# Editing an antibody against an ECF sigma factor

The surface this antibody covers is mostly helical, with arginines and a few acidic residues set among tyrosines, leucines and alanines. It belongs to an RNA polymerase sigma-70 factor of the ECF subfamily from Sphingomonadaceae, and the sequence may be just one domain of that protein.

Target: MLETCSDSAINAENRPSSCGDEAGETKRRLVRTELAYCYQRYRSMATRRLRDEIMADDAMQTFALKALEHFEQLRDAEAVQAWLRRLFEATLIDLGTRCQRDVASGRPNAAEL

Starting Fv: VH: EVQLVESGGGLVQPGGSLRLSCAASEFTISSYAMSWVRQAPGKGLEWVSVIYDLDLTNYADSVKGRFTISRDSSKNTLYLQMNSLRAEDTAVYYCARLQGGDYFDYWGQGTLVTVSS VL: DIQMTQPPSPLFASVGDRVTITCRASQSVNNNLAWYQQKPGKAPKLLIYKASTLQSGVPSRFSGSGSETEFTLTISSLQPDDFATYYCQQYLESPTTFGQGTKVEIK

Computed backbone of the complex, before any changes:
């Protein structure tokens, strides 16, 4: 007997969100596991590209937060590395654009760390 | 000065459990990646586990599924829960702080775990 | 996994000697390499990171060089306090791994 979210004819409310929560929890755990496994390699890439340890640490935090915020976009487990790599590249590009804007147009009066 | 003080080691039979603690002072433990590294008697250093920002955790294959790294920011303390202990887990266990998640800039003095019948 | 290999222990030396300890990685680790000193009954102490950057508080007689797969720790003039075991560590990828150690002993 197949026990899936399609059995939701019995539920009174957001039964599909319950099935989505389980699948989403599995995706979240996969993303967390892969981030932890690849952490040192991504940080090394960030440090080489940004040439600034503080910016590299900021990039890693931003990258990890975005990954954990958007984990539902992952289609399947086999795509996790490619998906994380694309997100990482986007994070570095966004950070680099922000730095160029700050230098060229004056600083946005942020209390820099 | 930065200090890390491990405790909770001792003698335990195979299959038993222990929880190691590492009290940190002069820095906030949640602000750094933290690791456990062990050294069997007369042997070299072996990485065991790491906890990064956002509580992202990783483990050596030899302990995966048996050991759990965690921390309690309110107590400024790192933990290693060790279950299903084996003779090959016998070692001095060091708590260590990572700079950038990469290398170990401060180490505790270690706590000895002996797993023996 | 990336294997780190150090020369056989012990390495015998006298106070005042220039001591060179090597470390080889089974594949490139770029400059993601650290060196540690450990004395009997004590925790390891960080000496060098990024292959060549000296940790704050470490005497300047210590230096590191190399990249990719071949790395060297040099003690320019060995002091009595330097008789210890030295470990290299790669931190490019998980699992982070150490060499087996090179013990520097009095000749």
């Amino acid at each position: 007997m197949l026990e899936t979210c399609s059995d939701s004819a019995i539920n009174a409310e957001n039964r599909p969100s319950s099935c989505g929560d389980e699948a989403g929890e599995t995706k979240r755990r996969l993303v967390r596991t892969e981030l932890a496994y690849c952490y040192q390699r991504y940080r090394s890439m960030a440090t080489r590209r940004l040439r600034d340890e503080i910016m590299a640490d900021d990039a890693m935090q931003t990258f990890a937060l975005k990954a954990l915020e958007h984990f539902e976009q992952l289609r399947d487990a086999e795509a996790v590395q490619a998906w994380l790599r694309r997100l990482f590249e986007a994070t570095l590009i966004d950070l680099g654009t922000r730095c160029q804007r700050d230098v060229a147009s004056g600083r946005p009066n942020a209390a820099e760390l | 000065e930065v200090q890390l003080v491990e405790s909770g080691g001792g003698l335990v039979q195979p299959g038993g459990s222990l929880r190691l603690s590492c009290a940190a002072s002069e820095f906030t433990i949640s602000s750094y990646a933290m690791s456990w590294v062990r050294q069997a008697p007369g042997k070299g250093l072996e990485w065991v586990s790491v906890i990064y920002d956002l509580d992202l955790t990783n483990y050596a294959d030899s302990v995966k599924g048996r050991f759990t790294i965690s921390r309690d920011s309110s107590k400024n303390t790192l933990y290693l829960q060790m279950n299903s202990l084996r003779a090959e887990d016998t070692a001095v266990y060091y708590c260590a702080r990572l700079q950038g998640g990469d290398y170990f800039d401060y180490w505790g003095q270690g706590t000895l775990v002996t797993v023996s019948s | 996994d990336i294997q780190m290999t150090q020369p056989p222990s012990p390495l015998f030396a006298s106070v005042g000697d220039r001591v060179t300890i090597t470390c080889r990685a089974s594949q490139s680790v770029n400059n993601n390499l650290a060196w540690y000193q450990q004395k009997p009954g004590k925790a390891p102490k960080l000496l060098i990171y990024k292959a060549s950057t000296l940790q704050s508080g470490v005497p300047s007689r210590f230096s590191g060089s190399g990249s990719e797969t071949e790395f060297t720790l040099t003690i320019s003039s060995l002091q009595p306090d330097d008789f210890a075991t030295y470990y290299c560590q790669q931190y490019l990828e998980s699992p982070t791994t150490f060499g087996q150690g090179t013990k520097v002993e009095i000749k």

All structures and binding effects here come from computation, with nothing measured. Antibody residues are labelled VH or VL, and the rest are the target's. Numbering runs sequentially along each chain. Each variant is built from, and compared with, the best design so far.

## 1. VH Asp55 and Asn58

Q: VH Asp55, in CDR-H2, makes a backbone hydrogen bond to Arg32, and VH Asn58 grazes Ala36 and Tyr37. What happens with Asp55 to Phe and Asn58 to Asp?

A: The variant is predicted to bind far worse and is dropped. It has no reliable placement on the target. Losing a negative charge near Arg32 may matter, but either edit could be responsible.

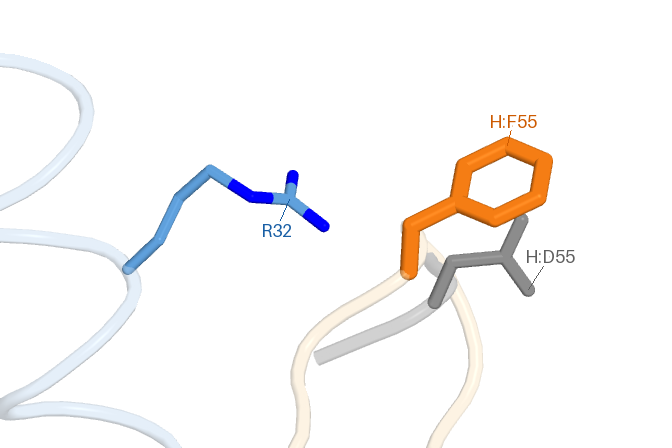
VH Asp55 to Phe near Arg32, overlaid on the earlier pose, with the old side chain gray, the new one orange and target residues blue. Throughout, dashed lines are the polar contacts of just the one model drawn; the text counts only contacts that most of the models share.

## 2. VH Leu56

Q: VH Leu56, also in CDR-H2, rests against Arg32 and Leu35. How does Leu56 to Phe fare?

A: It brings a large predicted loss, so Leu stays. The binding mode becomes uncertain. Both residues are hydrophobic, which suggests that shape is the problem: a rigid ring may not fit where a branched chain does.

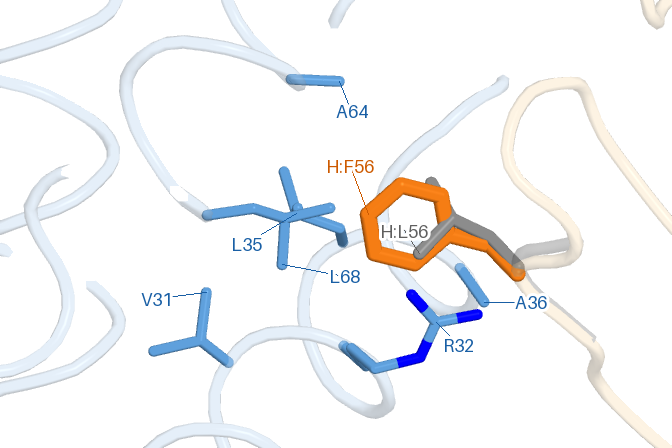
VH Leu56 to Phe on the earlier pose, with Arg32, Leu35 and Ala36 among its neighbours.

## 3. VL Ser94

Q: VL Ser94, in CDR-L3, lies against Tyr37. What does Ser94 to Tyr do?

A: The result is far inferior by the score, and Ser is kept. No dependable complex emerges. Two tyrosines can stack, but there may be too little room here for a second ring.

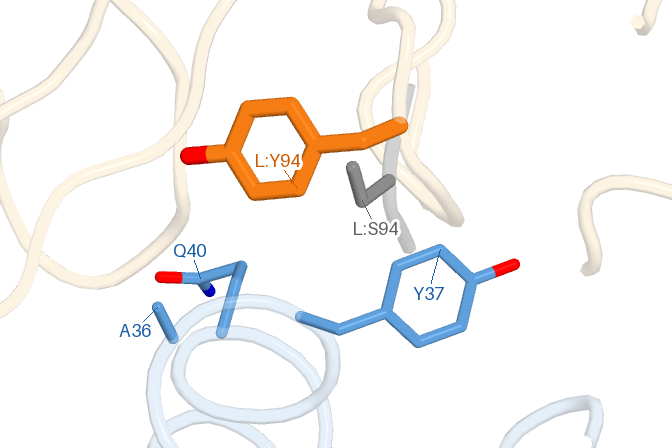
VL Ser94 to Tyr beside Ala36, Tyr37 and Gln40.

## 4. VL Tyr91 and Ser94

Q: In CDR-L3, VL Tyr91 brushes Gln40 while VL Ser94 meets Tyr37. What comes of pairing Tyr91 to Leu with Ser94 to Tyr?

A: This is a much poorer predicted binder and is set aside. Its position on the target is unresolved. VL Tyr94 causes a similar loss alone, so we learn only that VL Leu91 does not rescue it.

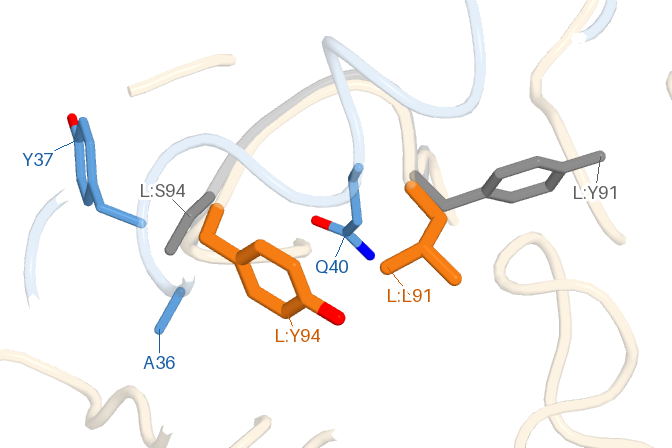
VL Tyr91 to Leu and Ser94 to Tyr on the earlier pose, near Ala36, Tyr37 and Gln40.

## 5. VH Asp55 and VL Glu93

Q: VH Asp55 has its backbone bond to Arg32, and VL Glu93 in CDR-L3 forms a salt bridge with Arg41. How do Asp55 to Trp and Glu93 to Phe perform together?

A: Predicted binding falls sharply, and both acids stay. The variant cannot be placed with confidence. Aromatic rings can lie against arginine, but they supply no opposite charge, a plausible cost at either site.

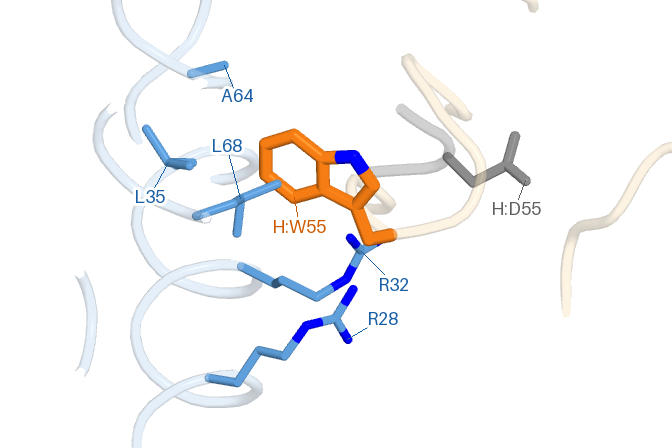
VH Asp55 to Trp on the earlier pose, near Arg28, Arg32 and Leu35.

## 6. VH Asp53 and Asp55

Q: VH Asp53, in CDR-H2, hydrogen bonds to Gln61, while VH Asp55 holds Arg32. What follows from Asp53 to Tyr plus Asp55 to Thr?

A: A large predicted loss follows, and neither edit is kept. The model finds no trustworthy arrangement. The loop gives up two charges and gains a long ring, and these effects cannot be separated.

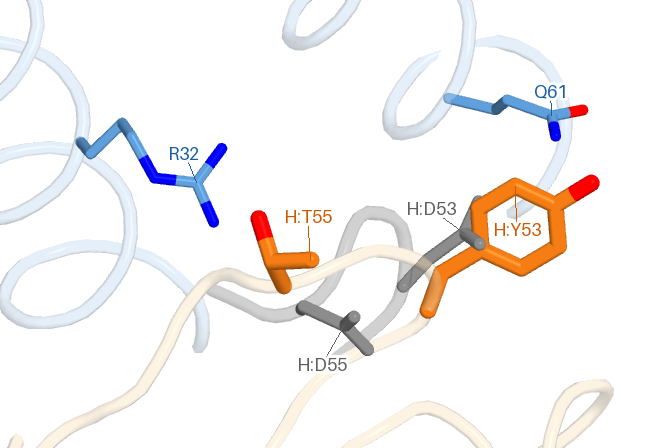
VH Asp53 to Tyr and Asp55 to Thr on the earlier pose, with Arg32 and Gln61.

## 7. VH Asp53 and Leu56

Q: VH Asp53 bonds to Gln61, and VH Leu56 leans on Arg32 and Leu35. Where do Asp53 to Leu and Leu56 to Val leave the design?

A: They leave it far inferior by the score, so both are discarded. The interface is too uncertain to read. Leucine's side chain cannot hydrogen bond, and valine may be too short to reach Leu35. Either could account for the loss.

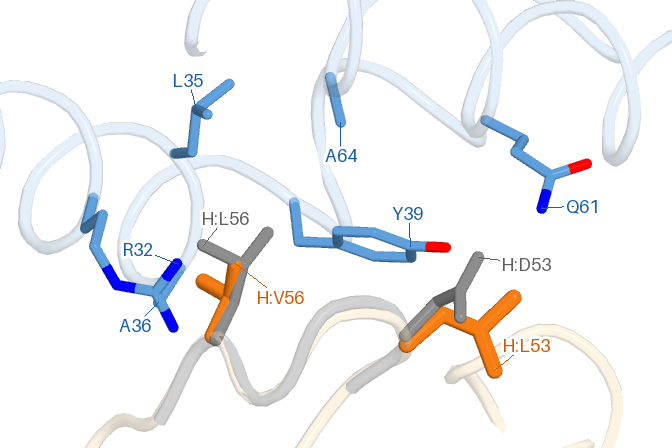
VH Asp53 to Leu and Leu56 to Val on the earlier pose, near Arg32, Leu35, Tyr39 and Gln61.

## 8. VH Asp55 and Asn58

Q: VH Asp55 bonds to Arg32, and VH Asn58 sits at the edge of Ala36 and Tyr37. What about Asp55 to Gln with Asn58 to Trp?

A: This pair is predicted to bind much worse, and the starting design stands. No clear binding mode appears. Gln keeps polarity without the charge, while Trp adds considerable bulk, so the cause is ambiguous.

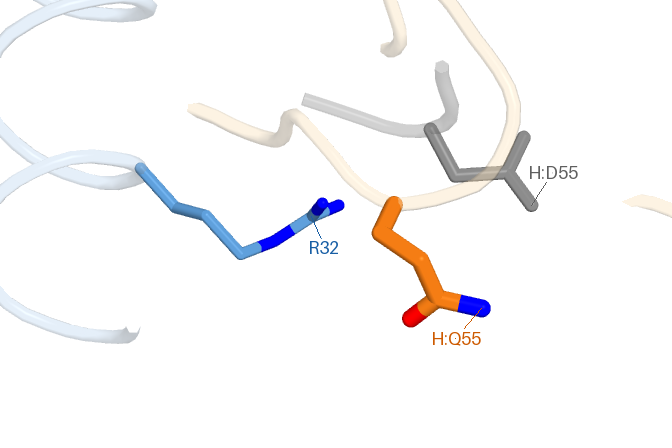
VH Asp55 to Gln beside Arg32, overlaid on the earlier pose.

## 9. VH Gly100

Q: VH Gly100, in CDR-H3, makes a backbone hydrogen bond to Arg43. What is the effect of Gly100 to Tyr?

A: The variant is a far poorer predicted binder, so Gly remains. Its placement is unreliable. Glycine allows close approach and unusual backbone angles, and tyrosine may interfere with either.

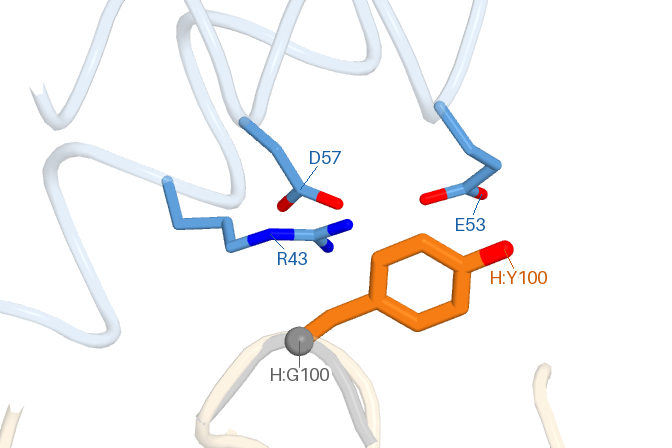
VH Gly100 to Tyr on the earlier pose, near Arg43, Glu53 and Asp57.

## 10. VH Thr28 and Asn58

Q: VH Thr28, in CDR-H1, has no lasting contact with the target, and VH Asn58 only skims Ala36 and Tyr37. How do Thr28 to Asn and Asn58 to Ala compare?

A: They give a predicted gain, and this becomes the best design so far. The antibody shifts on the target, and VH Ala58 settles against Ala36, while VH Asn28 still makes no consistent contact. A small methyl group may let the loop sit closer, though neither edit is tested alone.

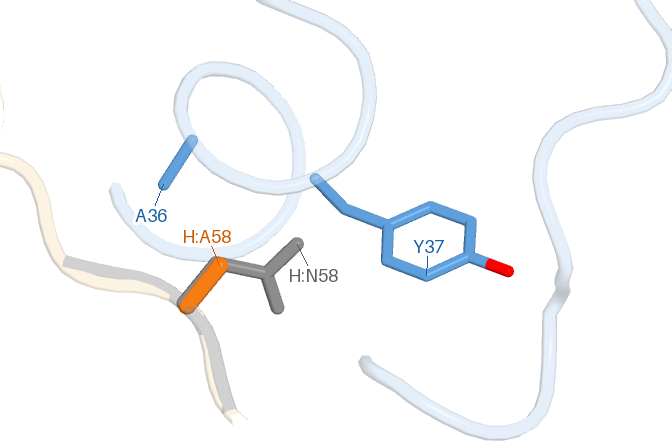
VH Asn58 to Ala near Ala36 and Tyr37, with the old binder overlaid on the new pose.

## 11. VH Ala58

Q: VH Ala58 now sits against Ala36. What does Ala58 to Met bring?

A: It brings a steep predicted loss, and Ala stays. The complex is no longer well defined. Met is also nonpolar but much longer, so space seems to be the limit.

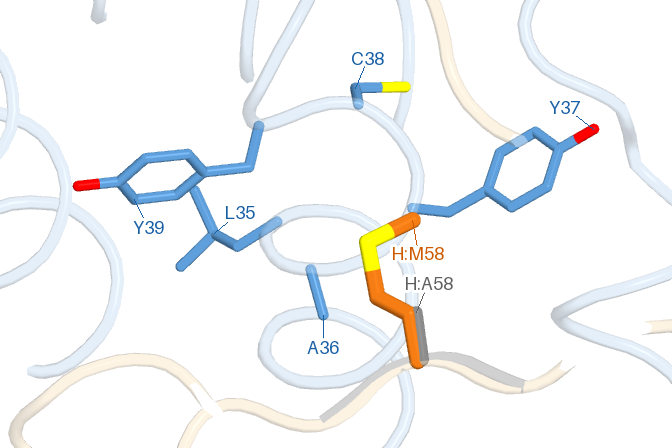
VH Ala58 to Met on the earlier pose, beside Leu35 through Tyr39.

## 12. VH Asn28 and Ala58

Q: VH Asn28 has no regular partner, and VH Ala58 contacts Ala36. What happens with Asn28 to Thr and Ala58 to Gln?

A: The variant is much inferior by the score and is not kept. It lacks a credible placement. Since Thr simply restores the starting residue, suspicion falls on Gln, which like Met is longer than either Ala or Asn.

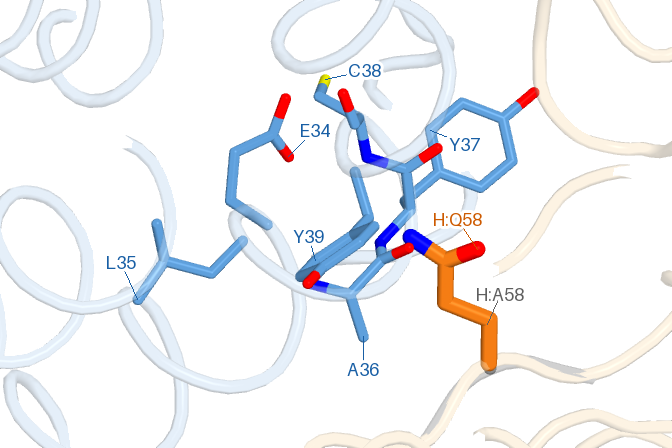
VH Ala58 to Gln on the earlier pose, beside Glu34 through Tyr39.

## 13. VL Lys50 and Tyr91

Q: VL Lys50, in CDR-L2, forms a salt bridge with Glu53, and VL Tyr91 lightly meets Gln40. How do Lys50 to Arg and Tyr91 to Phe fare?

A: The pair is predicted to bind better, and both edits carry forward. VL Arg50 keeps the salt bridge and adds contact with Thr47, though it also comes near the like charge of Arg43. VL Phe91 still only brushes Gln40. Arginine's broader tip may help, but so might removing the tyrosine hydroxyl.

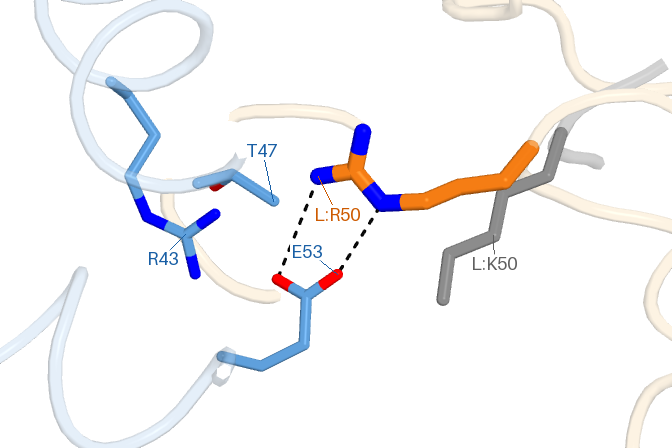
VL Lys50 to Arg among Arg43, Thr47 and Glu53.

## 14. VH Asp53

Q: VH Asp53 hydrogen bonds to Gln61. What does Asp53 to His do on its own?

A: It is superior by the score and becomes the best design so far. VH His53 now hydrogen bonds to Tyr39 and lies against both Tyr39 and Gln61. Elsewhere, VH Asp102 loses its salt bridge with Arg43. A compact polar ring can bond and pack at once, which probably outweighs that loss. The earlier Tyr and Leu here came with other edits, so they are not clean comparisons.

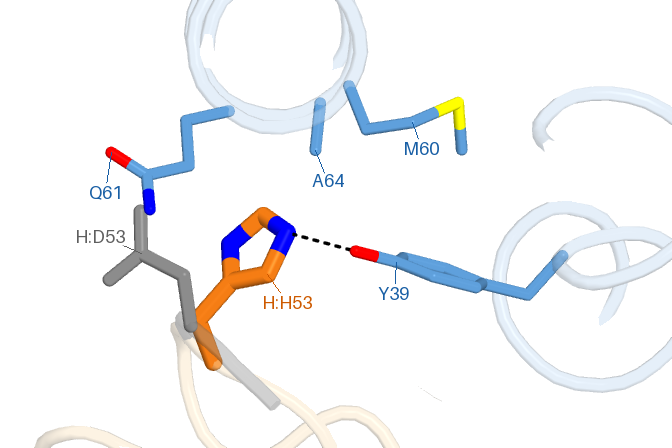
VH Asp53 to His with Tyr39, Met60, Gln61 and Ala64.

## 15. VH Gly101

Q: VH Gly101, in CDR-H3, makes a backbone hydrogen bond to Gln40. How does Gly101 to Tyr turn out?

A: Predicted binding is far worse, so Gly is retained. The model cannot settle on a placement. As at VH Gly100, the loop may need glycine's flexibility or small size to bring its backbone to the helix.

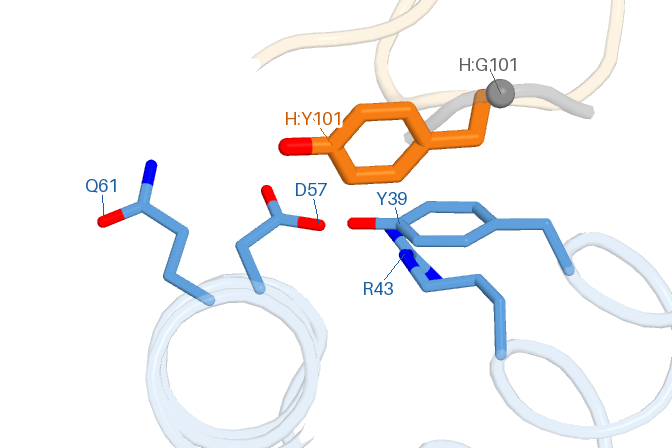
VH Gly101 to Tyr near Tyr39, Arg43, Asp57 and Gln61.

## 16. VL Asn32

Q: VL Asn32, in CDR-L1, hydrogen bonds to Ser44. What comes of Asn32 to Arg?

A: It is a poorer predicted binder, and Asn stays. VL Arg32 trades the hydrogen bond for contact with Ser44 and Thr47 and a salt bridge with Glu53, but it lies near the positive Arg43.

Other contacts move too. VH Tyr52 leaves Ala36 and bonds to Gln40, VH Leu56 reaches Tyr39, and VH Asp102 approaches the like-charged Glu53. VL Leu92 and VL Ser94 lose their packing against Arg41 and Tyr37, respectively. Repulsion and a loosened CDR-L3 probably cost more than the new bridge earns.

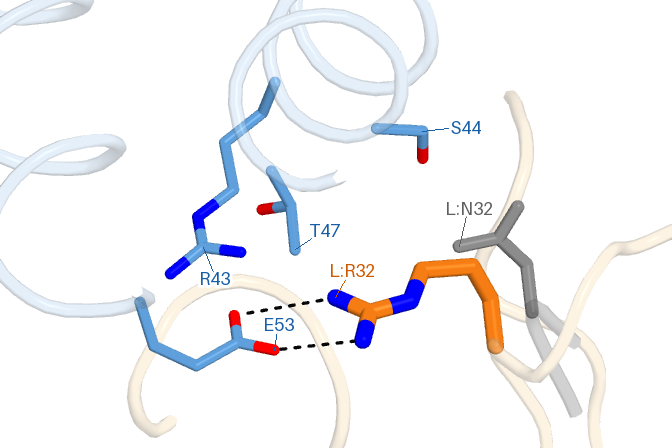
VL Asn32 to Arg among Arg43, Ser44, Thr47 and Glu53.

## The final design

The overall best is variant 14, a far better predicted binder than the start, with a confidently modelled interface. It carries VH Thr28 to Asn, Asp53 to His and Asn58 to Ala, plus VL Lys50 to Arg and Tyr91 to Phe.

Final sequence: VH: EVQLVESGGGLVQPGGSLRLSCAASEFNISSYAMSWVRQAPGKGLEWVSVIYHLDLTAYADSVKGRFTISRDSSKNTLYLQMNSLRAEDTAVYYCARLQGGDYFDYWGQGTLVTVSS VL: DIQMTQPPSPLFASVGDRVTITCRASQSVNNNLAWYQQKPGKAPKLLIYRASTLQSGVPSRFSGSGSETEFTLTISSLQPDDFATYYCQQFLESPTTFGQGTKVEIK

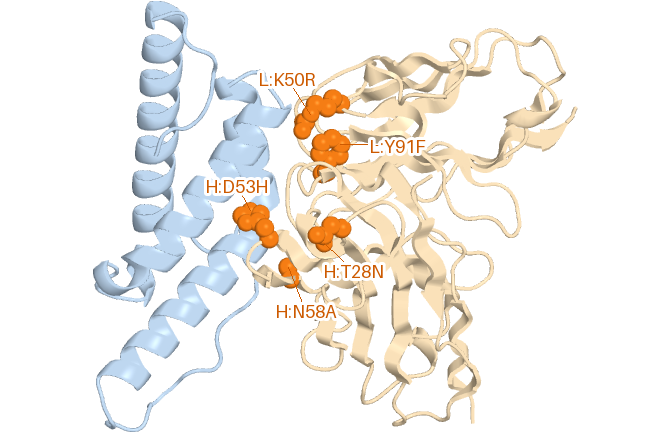
The final complex, with the target pale blue, the binder pale orange and the changed side chains as orange spheres.

## What this target wants

CDR-H2 carries much of the modelled interface. VH Tyr52 covers Ala36 and Tyr39, VH Leu54 meets Ala64, Leu65 and Leu68, and VH Leu56 lies on Arg32, Leu35 and Ala36. Around this hydrophobic core, the predictions favor a compact polar ring at VH 53 and a small side chain at VH 58. Next door, VH Tyr59 and the framework's VH Lys64 also engage Tyr37. VH Asp55 looks worth keeping by Arg32, although it is never changed alone.

Elsewhere, the predictions favor glycines at VH 100 and 101 for backbone bonds to Arg43 and Gln40, a short polar residue at VL 32 for Ser44, and a small one at VL 94 against Tyr37. The best design also pairs VL Arg50 with Glu53 and holds Arg41 with VL Leu92 and VL Glu93.

They disfavor large rings at VH 56, 100 and 101 and VL 94, long side chains at VH 58, and a further positive charge at VL 32 beside Arg43.